Mutations in a nanobody designed against a Methylobacterium DUF6894 family protein

Target sequence: MRYFFDVHAGSLSDWDDVGIFVKDLDDAVSHATYMLAVVLGDIDRLGGDRHAVIMIRDSSGIPIATVKGHGREEPRVIFSLRR

Starting nanobody (VHH) sequence: QVQLVESGGGLVQAGGSLRLSCAASGFTSGSYIAYWYRQAPGKEREWVAAIGGSNGYTRYADSVKGRFTISRDNAKNTVYLQMNSLKPEDTAVYYCNVLDLSSDDDQNQYWGQGTQVTVSA

Backbone model:
């Protein structure tokens, strides 16, 4: 299945127009969690506020989940209740 | 408490214009991503436009590029969709959606109730 992964960090927003084919939503969440770790690592190197969100959108462009990083806490996965 | 309220919908002839508003009560200005979606009768909800938390980050669906403009007024904490050159196929309920970047709640996405746009031939 194809999912889109938008990155939001501070004032930066990067909308994913390409998407990635993964097996299912669980794999999409795993991929977003990896992306989040990379983004937070880049923020650490630049001395910024360690805060970012990855928005997961389905093949129709509808938001279905986010993976949120804040400080040193474990990433949080928040599913949309609207489909 | 937070609330999204859309307004500005109505009936318009093809070629006309409308401006939709989404009042984002309770959200911190500049700390949320805003989207416009629409749903036509018998169809799936589809994305229309997005605007980032700060300056100049906008995105549009191909079907509305050049005709629609998304913007925000941080002083009024309101997001707009200017719709020009309207076509009958733009007929839909238009929904505001917000991704709250600052929330620690279990819910970080919010939807408004929608506003009807009807474009007659």
């Amino acid at each position: 299945m194809r999912y889109f992964f938008d990155v939001h960090a501070g004032s930066l927003s990067d909308w994913d127009d390409v998407g990635i084919f993964v097996k299912d939503l669980d794999d999409a969440v795993s991929h977003a969690t990896y992306m989040l770790a990379v983004v937070l690592g880049d923020i650490d190197r630049l001395g910024g506020d360690r805060h970012a969100v990855i928005m997961i959108r389905d093949s129709s462009g509808i938001p279905i989940a986010t993976v949120k990083g804040h400080g040193r806490e474990e990433p949080r996965v928040i599913f949309s209740l609207r489909r | 408490q937070v609330q999204l309220v859309e307004s500005g919908g109505g009936l318009v002839q093809a070629g006309g214009s409308l401006r939709l508003s989404c009042a984002a009560s309770g959200f911190t200005s500049g700390s949320y991503i805003a989207y416009w979606y629409r749903q036509a009768p018998g169809k799936e909800r589809e994305w229309v436009a997005a605007i980032g938390g700060s300056n100049g980050y906008t995105r549009y669906a191909d079907s509305v590029k050049g005709r629609f403009t998304i913007s925000r007024d941080n002083a009024k904490n309101t997001v707009y969709l200017q719709m020009n050159s309207l076509k009958p196929e733009d007929t839909a309920v238009y929904y505001c959606n917000v991704l709250d970047l600052s929330s620690d709640d279990d819910q970080n996405q919010y939807w408004g109730q929608g506003t009807q746009v009807t474009v007659s031939a």

The site lay largely on the target's strands, where H8, W15, V53 and M55 met the binder's CDRs and CDR3 hydrogen-bonded to T66, K68 and R76. The binder's framework rested on target loop residues I62 and P63. Numbering is sequential along each chain, without an antibody scheme. All structures and binding outcomes were computed from models, and none was measured.

Trial 1 made L99->D in the binder's CDR3, where leucine packed against target M55. Compared with the running best, then the starting design, predicted binding was far weaker. No reliable binding pose emerged, probably because burying a carboxylate against methionine is costly.

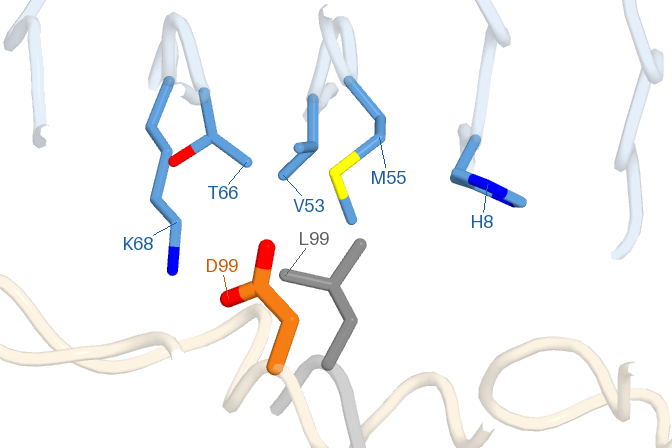
L99->D with target H8, V53, M55, T66 and K68; in all close-ups the old side chain is gray, the new one orange and the target's residues blue. Dashes in these pictures mark polar contacts in a single prediction; some don't hold up in repeat predictions, and the text doesn't count them.

Trial 2 combined A50->Y and G53->Q in CDR2. A50 lay against target W15, and G53 grazed target S13. If adopted, the pair was expected to hold the target about as tightly as the running best. Y50 packed on target H8 and W15, and Q53 hydrogen-bonded to the target's G10 backbone. Binder Y57 lost W15 and binder Q109 lost P63, which may have offset those gains.

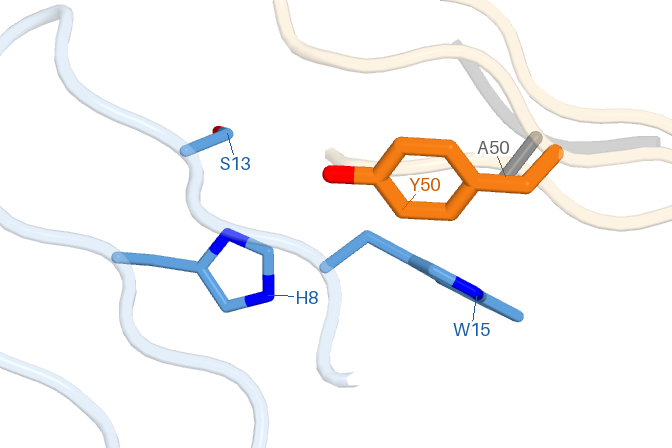
A50->Y with target H8, S13 and W15.

Trial 3 paired I33->V in CDR1 with R59->K in CDR2. I33 packed on target H8, while R59 lay against target W15 and formed a salt bridge with D17. The sequence containing both was predicted to bind more tightly and became the running best. K59 preserved arginine's contacts, V33 touched W15 as well as H8, and binder Y35 gained a hydrogen bond to W15. Smaller side chains may have fitted better around the tryptophan, but neither mutation was tested alone.

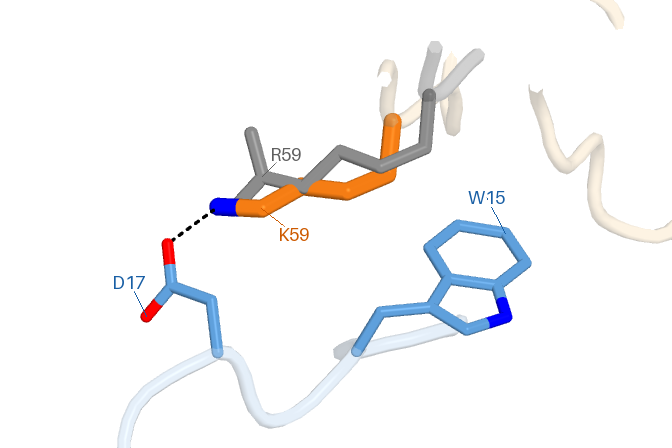
R59->K with target W15 and D17.

Trial 4 made D105->S in CDR3, at a residue joined to target R76 by a backbone hydrogen bond. Predicted affinity held about level, and the mutation was not kept. Serine made the same bond, suggesting that the main chain mattered more here than the charge.

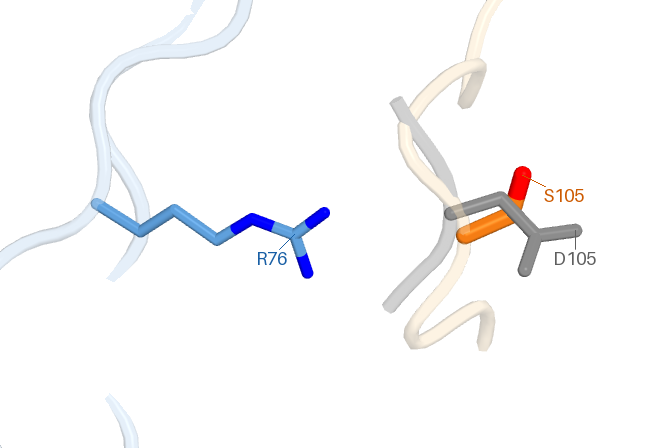
D105->S with target R76.

Trial 5 made G52->I in CDR2, where glycine only brushed target S13 and W15. In the model, this mutation disfavored binding. Isoleucine packed on S13, but binder Y35 and Y57 lost their W15 contacts, and binder E44 lost its hydrogen bond to target S60. The branched side chain probably disturbed a close fit.

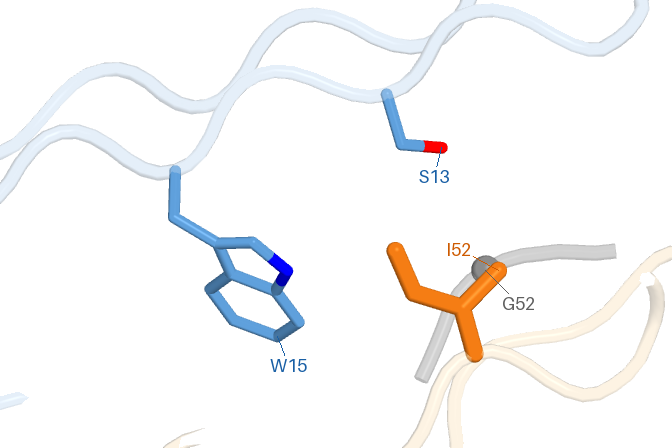
G52->I with target S13 and W15.

Trial 6 combined S54->T in CDR2 with D104->Y in CDR3. S54 grazed target S11, while D104 had a salt bridge with target K68 and a backbone hydrogen bond to R76. The prediction for the pair was worse than for the running best. T54 remained peripheral. Y104 packed on target K68, H70 and R76 and bonded to the E74 backbone, but the salt bridge disappeared, along with some binder contacts to W15 and D17. Those losses may have outweighed the aromatic packing.

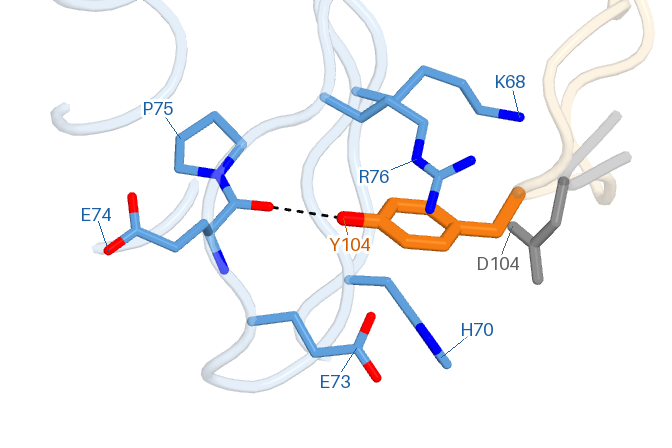
D104->Y with target K68, H70, E73, E74, P75 and R76.

Trial 7 made K59->R in CDR2 and D106->S in CDR3. K59 packed on target W15 and D17 and was salt-bridged to the latter, while D106 was salt-bridged to target R76. Against the running best, modelled binding was weaker. R59 retained its bridge but no longer packed on D17, and S106 only skimmed target R76 and I78. Losing the charge pair with R76 was a plausible cause, though the arginine may have contributed.

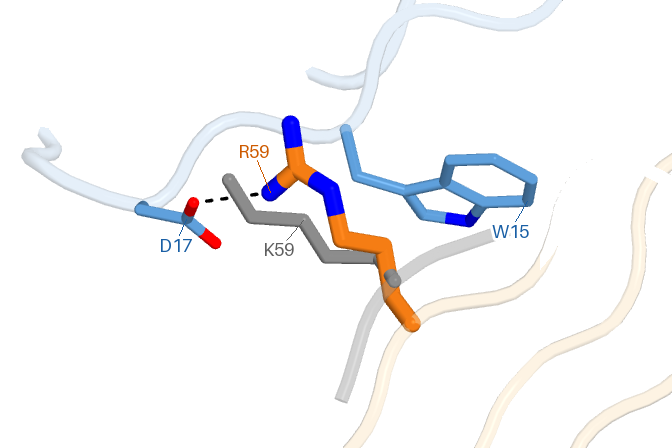
K59->R with target W15 and D17.

Trial 8 made Y35->M in CDR1, where tyrosine packed on target W15 and hydrogen-bonded to it and to D6. With methionine, the binder was expected to hold the target more tightly, and this became the running best. M35 packed on both W15 and target M55, although binder Y57 lost W15. A flexible nonpolar chain apparently suited this surface well enough to outweigh the lost hydrogen bonds.

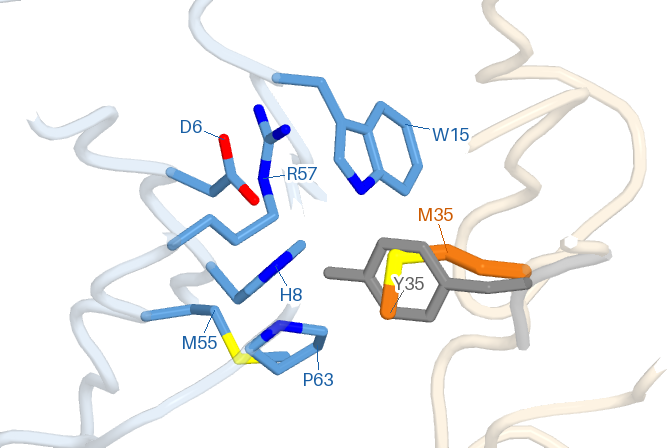
Y35->M with target D6, H8, W15, M55, R57 and P63.

Trial 9 combined Q107->F and N108->L in CDR3. Q107 had little contact with target I78, whereas N108 packed on it and hydrogen-bonded to target T66. This sequence bound far more loosely in the prediction. F107 packed on T66 and I78, but L108 found no stable contact. The framework contacts also shifted: binder W47 gained target W15 and G61, while binder Y37, E44 and R45 lost contacts with the target's S60 to I62 loop. Removing the asparagine's hydrogen bond may have unsettled the pose, although the phenylalanine could share responsibility.

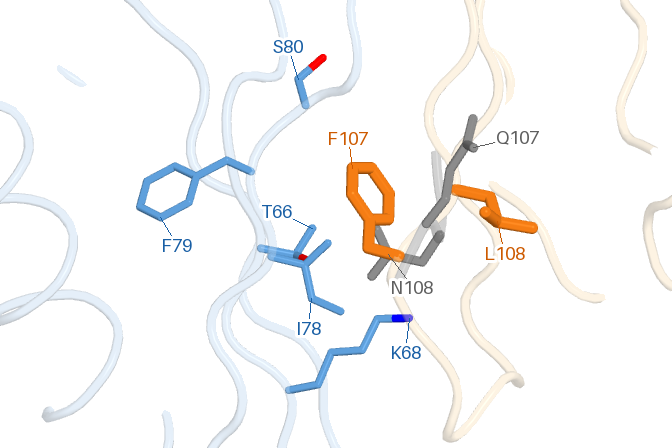
Q107->F and N108->L with target T66, K68, I78, F79 and S80.

Trial 10 made Q109->R in CDR3, where glutamine packed on target M55 and P63 and hydrogen-bonded to S80. As a result, predicted affinity fell sharply. The model could not place the binder with confidence, suggesting that a long, charged side chain did not fit this largely nonpolar spot.

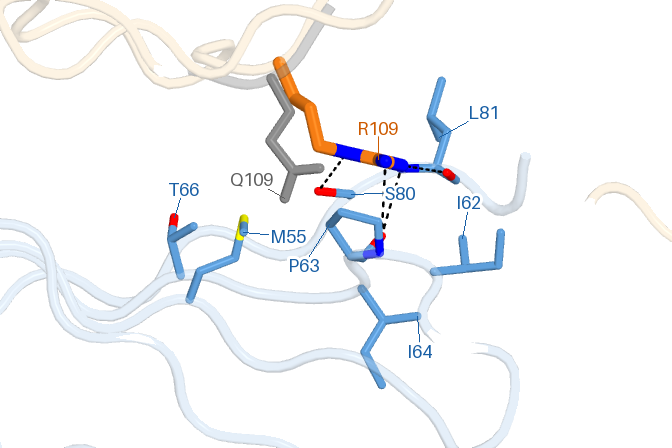
Q109->R with target M55, I62, P63, I64, T66, S80 and L81.

Trial 11 made V33->L in CDR1, where valine lay against target H8 and W15. Leucine was predicted to disfavor binding. It kept H8 but exchanged W15 for target M55. Since the original isoleucine had also missed W15, valine's compact shape seemed better suited to touching both rings.

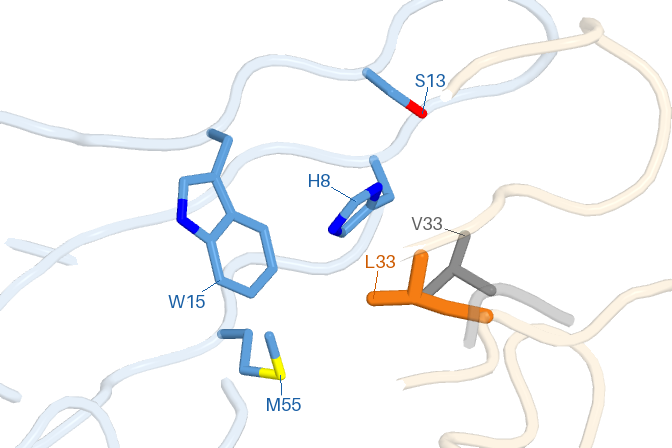
V33->L with target H8, S13, W15 and M55.

Trial 12 paired V33->A in CDR1 with K59->L in CDR2, replacing the valine on target H8 and W15 and the lysine salt-bridged to D17. The computed result was far worse. A33 touched only W15, and L59 packed on W15 and D17 without a charge to pair. Binder G53 and Y57 gained backbone hydrogen bonds to target S13 and W15, respectively, but these evidently did not compensate. The lost H8 packing, the lost bridge or both could have been responsible.

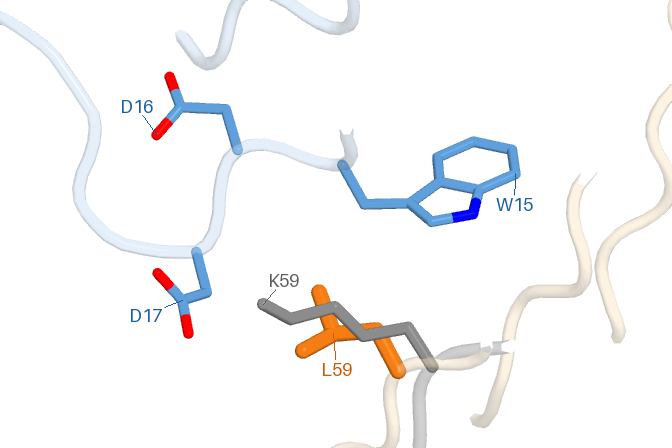
K59->L with target W15, D16 and D17.

Trial 13 made M35->N in CDR1, where methionine packed on target W15 and M55. Relative to the running best, predicted binding was far weaker. Asparagine scarcely reached W15 and lost M55 altogether. It was probably too short and polar for a space that tyrosine and methionine had both occupied.

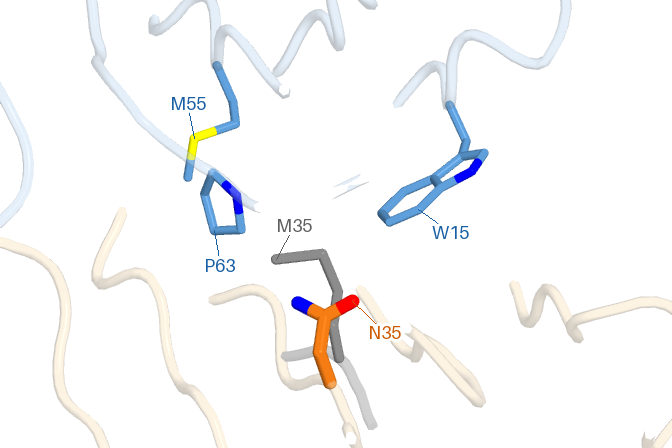
M35->N with target W15, M55 and P63.

Trial 14 made Y57->Q in CDR2, where tyrosine lay along target S11, L12 and S13. Adopting it was expected to leave the grip on the target about the same, and tyrosine stayed. Q57 packed on L12, S13 and W15 and hydrogen-bonded to the S13 backbone, apparently a fair exchange for the ring.

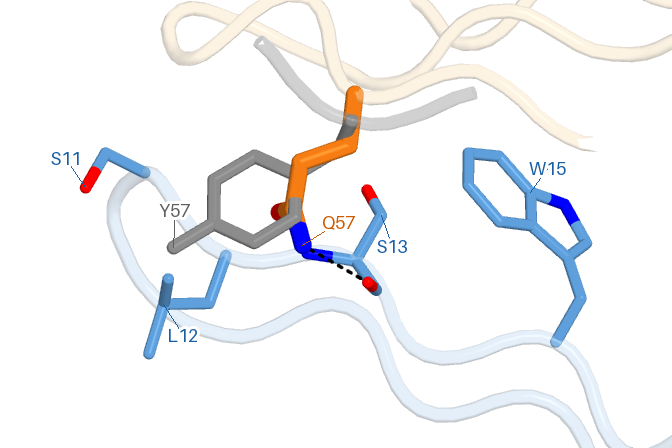
Y57->Q with target S11, L12, S13 and W15.

Trial 15 made Q109->N in CDR3, replacing the glutamine that packed on target M55 and P63 and bonded to S80. The resulting sequence was predicted to bind more tightly and became the running best. Asparagine kept the packing but lacked the hydrogen bond in this model, so the contacts did not explain the gain. Together with the arginine result, it suggested a preference for a short, neutral side chain.

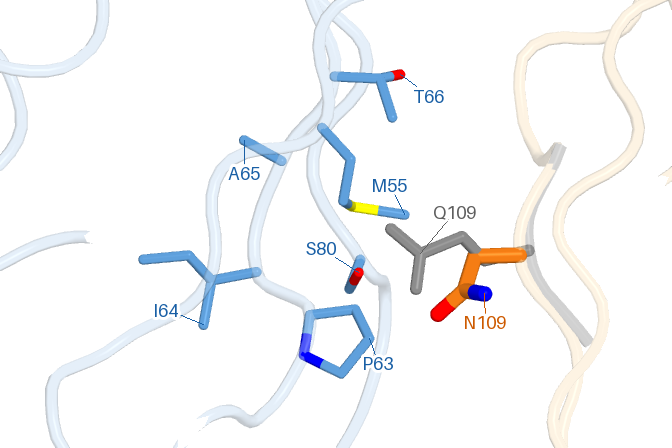
Q109->N with target M55, P63, I64, A65, T66 and S80.

Trial 16 made D106->A in CDR3, where aspartate by then only brushed target R76 and I78. Computed affinity decreased. Alanine made similarly faint contact, and changes elsewhere were mixed, leaving no clear structural cause. A looser electrostatic attraction to R76 may have been lost, consistent with the earlier pair containing serine here.

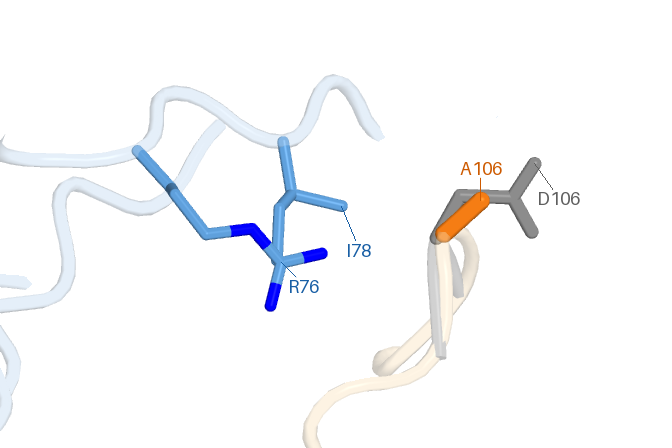
D106->A with target R76 and I78.

Trial 17 made Q107->N in CDR3, where glutamine now packed on target L81. The mutation disfavored binding in the model. Asparagine still touched L81, while the distant binder V33 lost target W15. The local contacts offered no explanation.

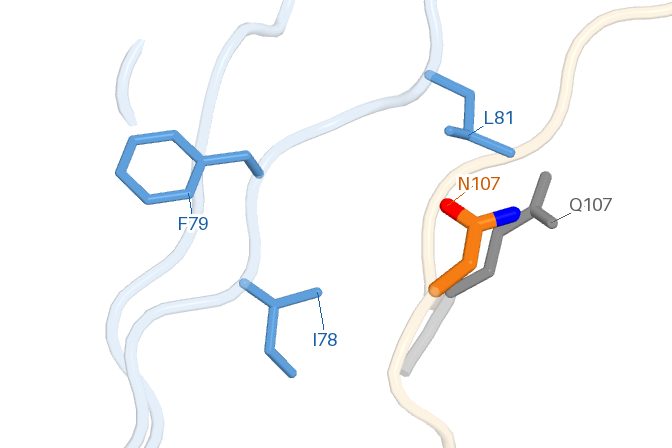
Q107->N with target I78, F79 and L81.

Trial 18 combined G53->Q in CDR2 with S102->R in CDR3, at residues that grazed target S13 and K68, respectively. The pair was predicted to bind better and became the running best. Q53 again bonded to the target's G10 backbone, while R102 packed on target H51 and formed a salt bridge with D49. Each added an interaction at an underused position, so the gain could not be assigned to either alone.

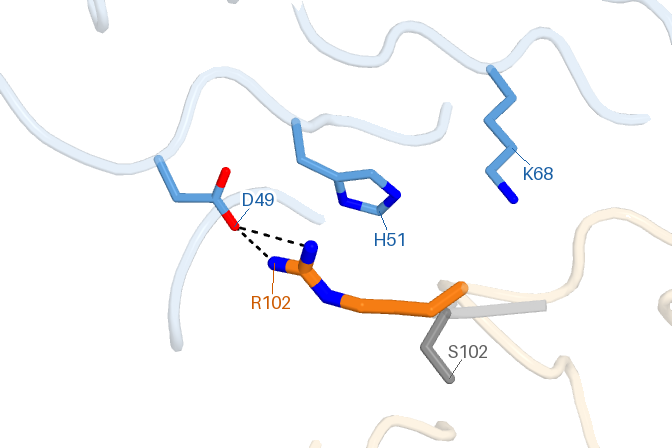
S102->R with target D49, H51 and K68.

The best design overall carried I33->V, Y35->M, G53->Q, R59->K, S102->R and Q109->N. It was predicted to bind far better than the starting design, with a confidently modelled interface.

Final sequence: QVQLVESGGGLVQAGGSLRLSCAASGFTSGSYVAMWYRQAPGKEREWVAAIGQSNGYTKYADSVKGRFTISRDNAKNTVYLQMNSLKPEDTAVYYCNVLDLRSDDDQNNYWGQGTQVTVSA

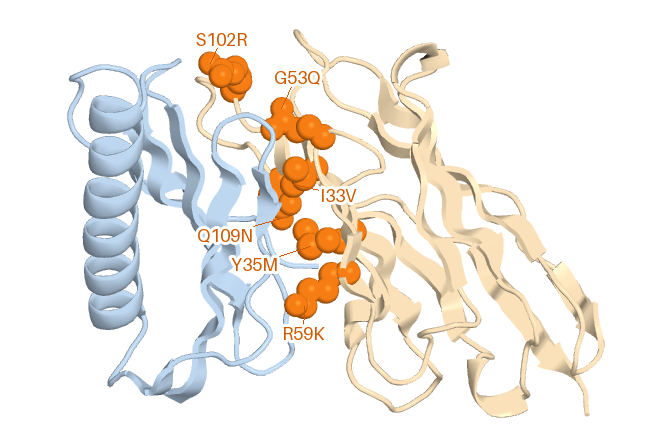
The final complex, with the target pale blue, the binder pale orange and side chains that differ from the start as orange spheres.

The predictions favored well-fitted, uncharged side chains over target H8, W15 and M55: valine at binder position 33, methionine at 35, leucine at 99 and a short amide at 109. M35 was favored even though it had no clear contact in the final model. Binder L101 on target H8 and V53, the CDR3 backbone bonds to H51, K68 and R76, and framework Y37 and R45 on the I62 loop also carried the interface, though their importance was not tested directly.

Around this center, the favored designs offered complementary charge and hydrogen bonds: binder K59 for target D17, R102 for D49, D106 near R76, Q53 for the G10 backbone and N108 for T66. Except for D106, that evidence came from paired mutations. Binder positions 57 and 105 tolerated the polar replacements tried. The predictions argued against aspartate at 99, arginine at 109, asparagine at 35 or 107, leucine at 33 and isoleucine at 52, and against the pairs that traded salt bridges or the T66 hydrogen bond for hydrophobic side chains.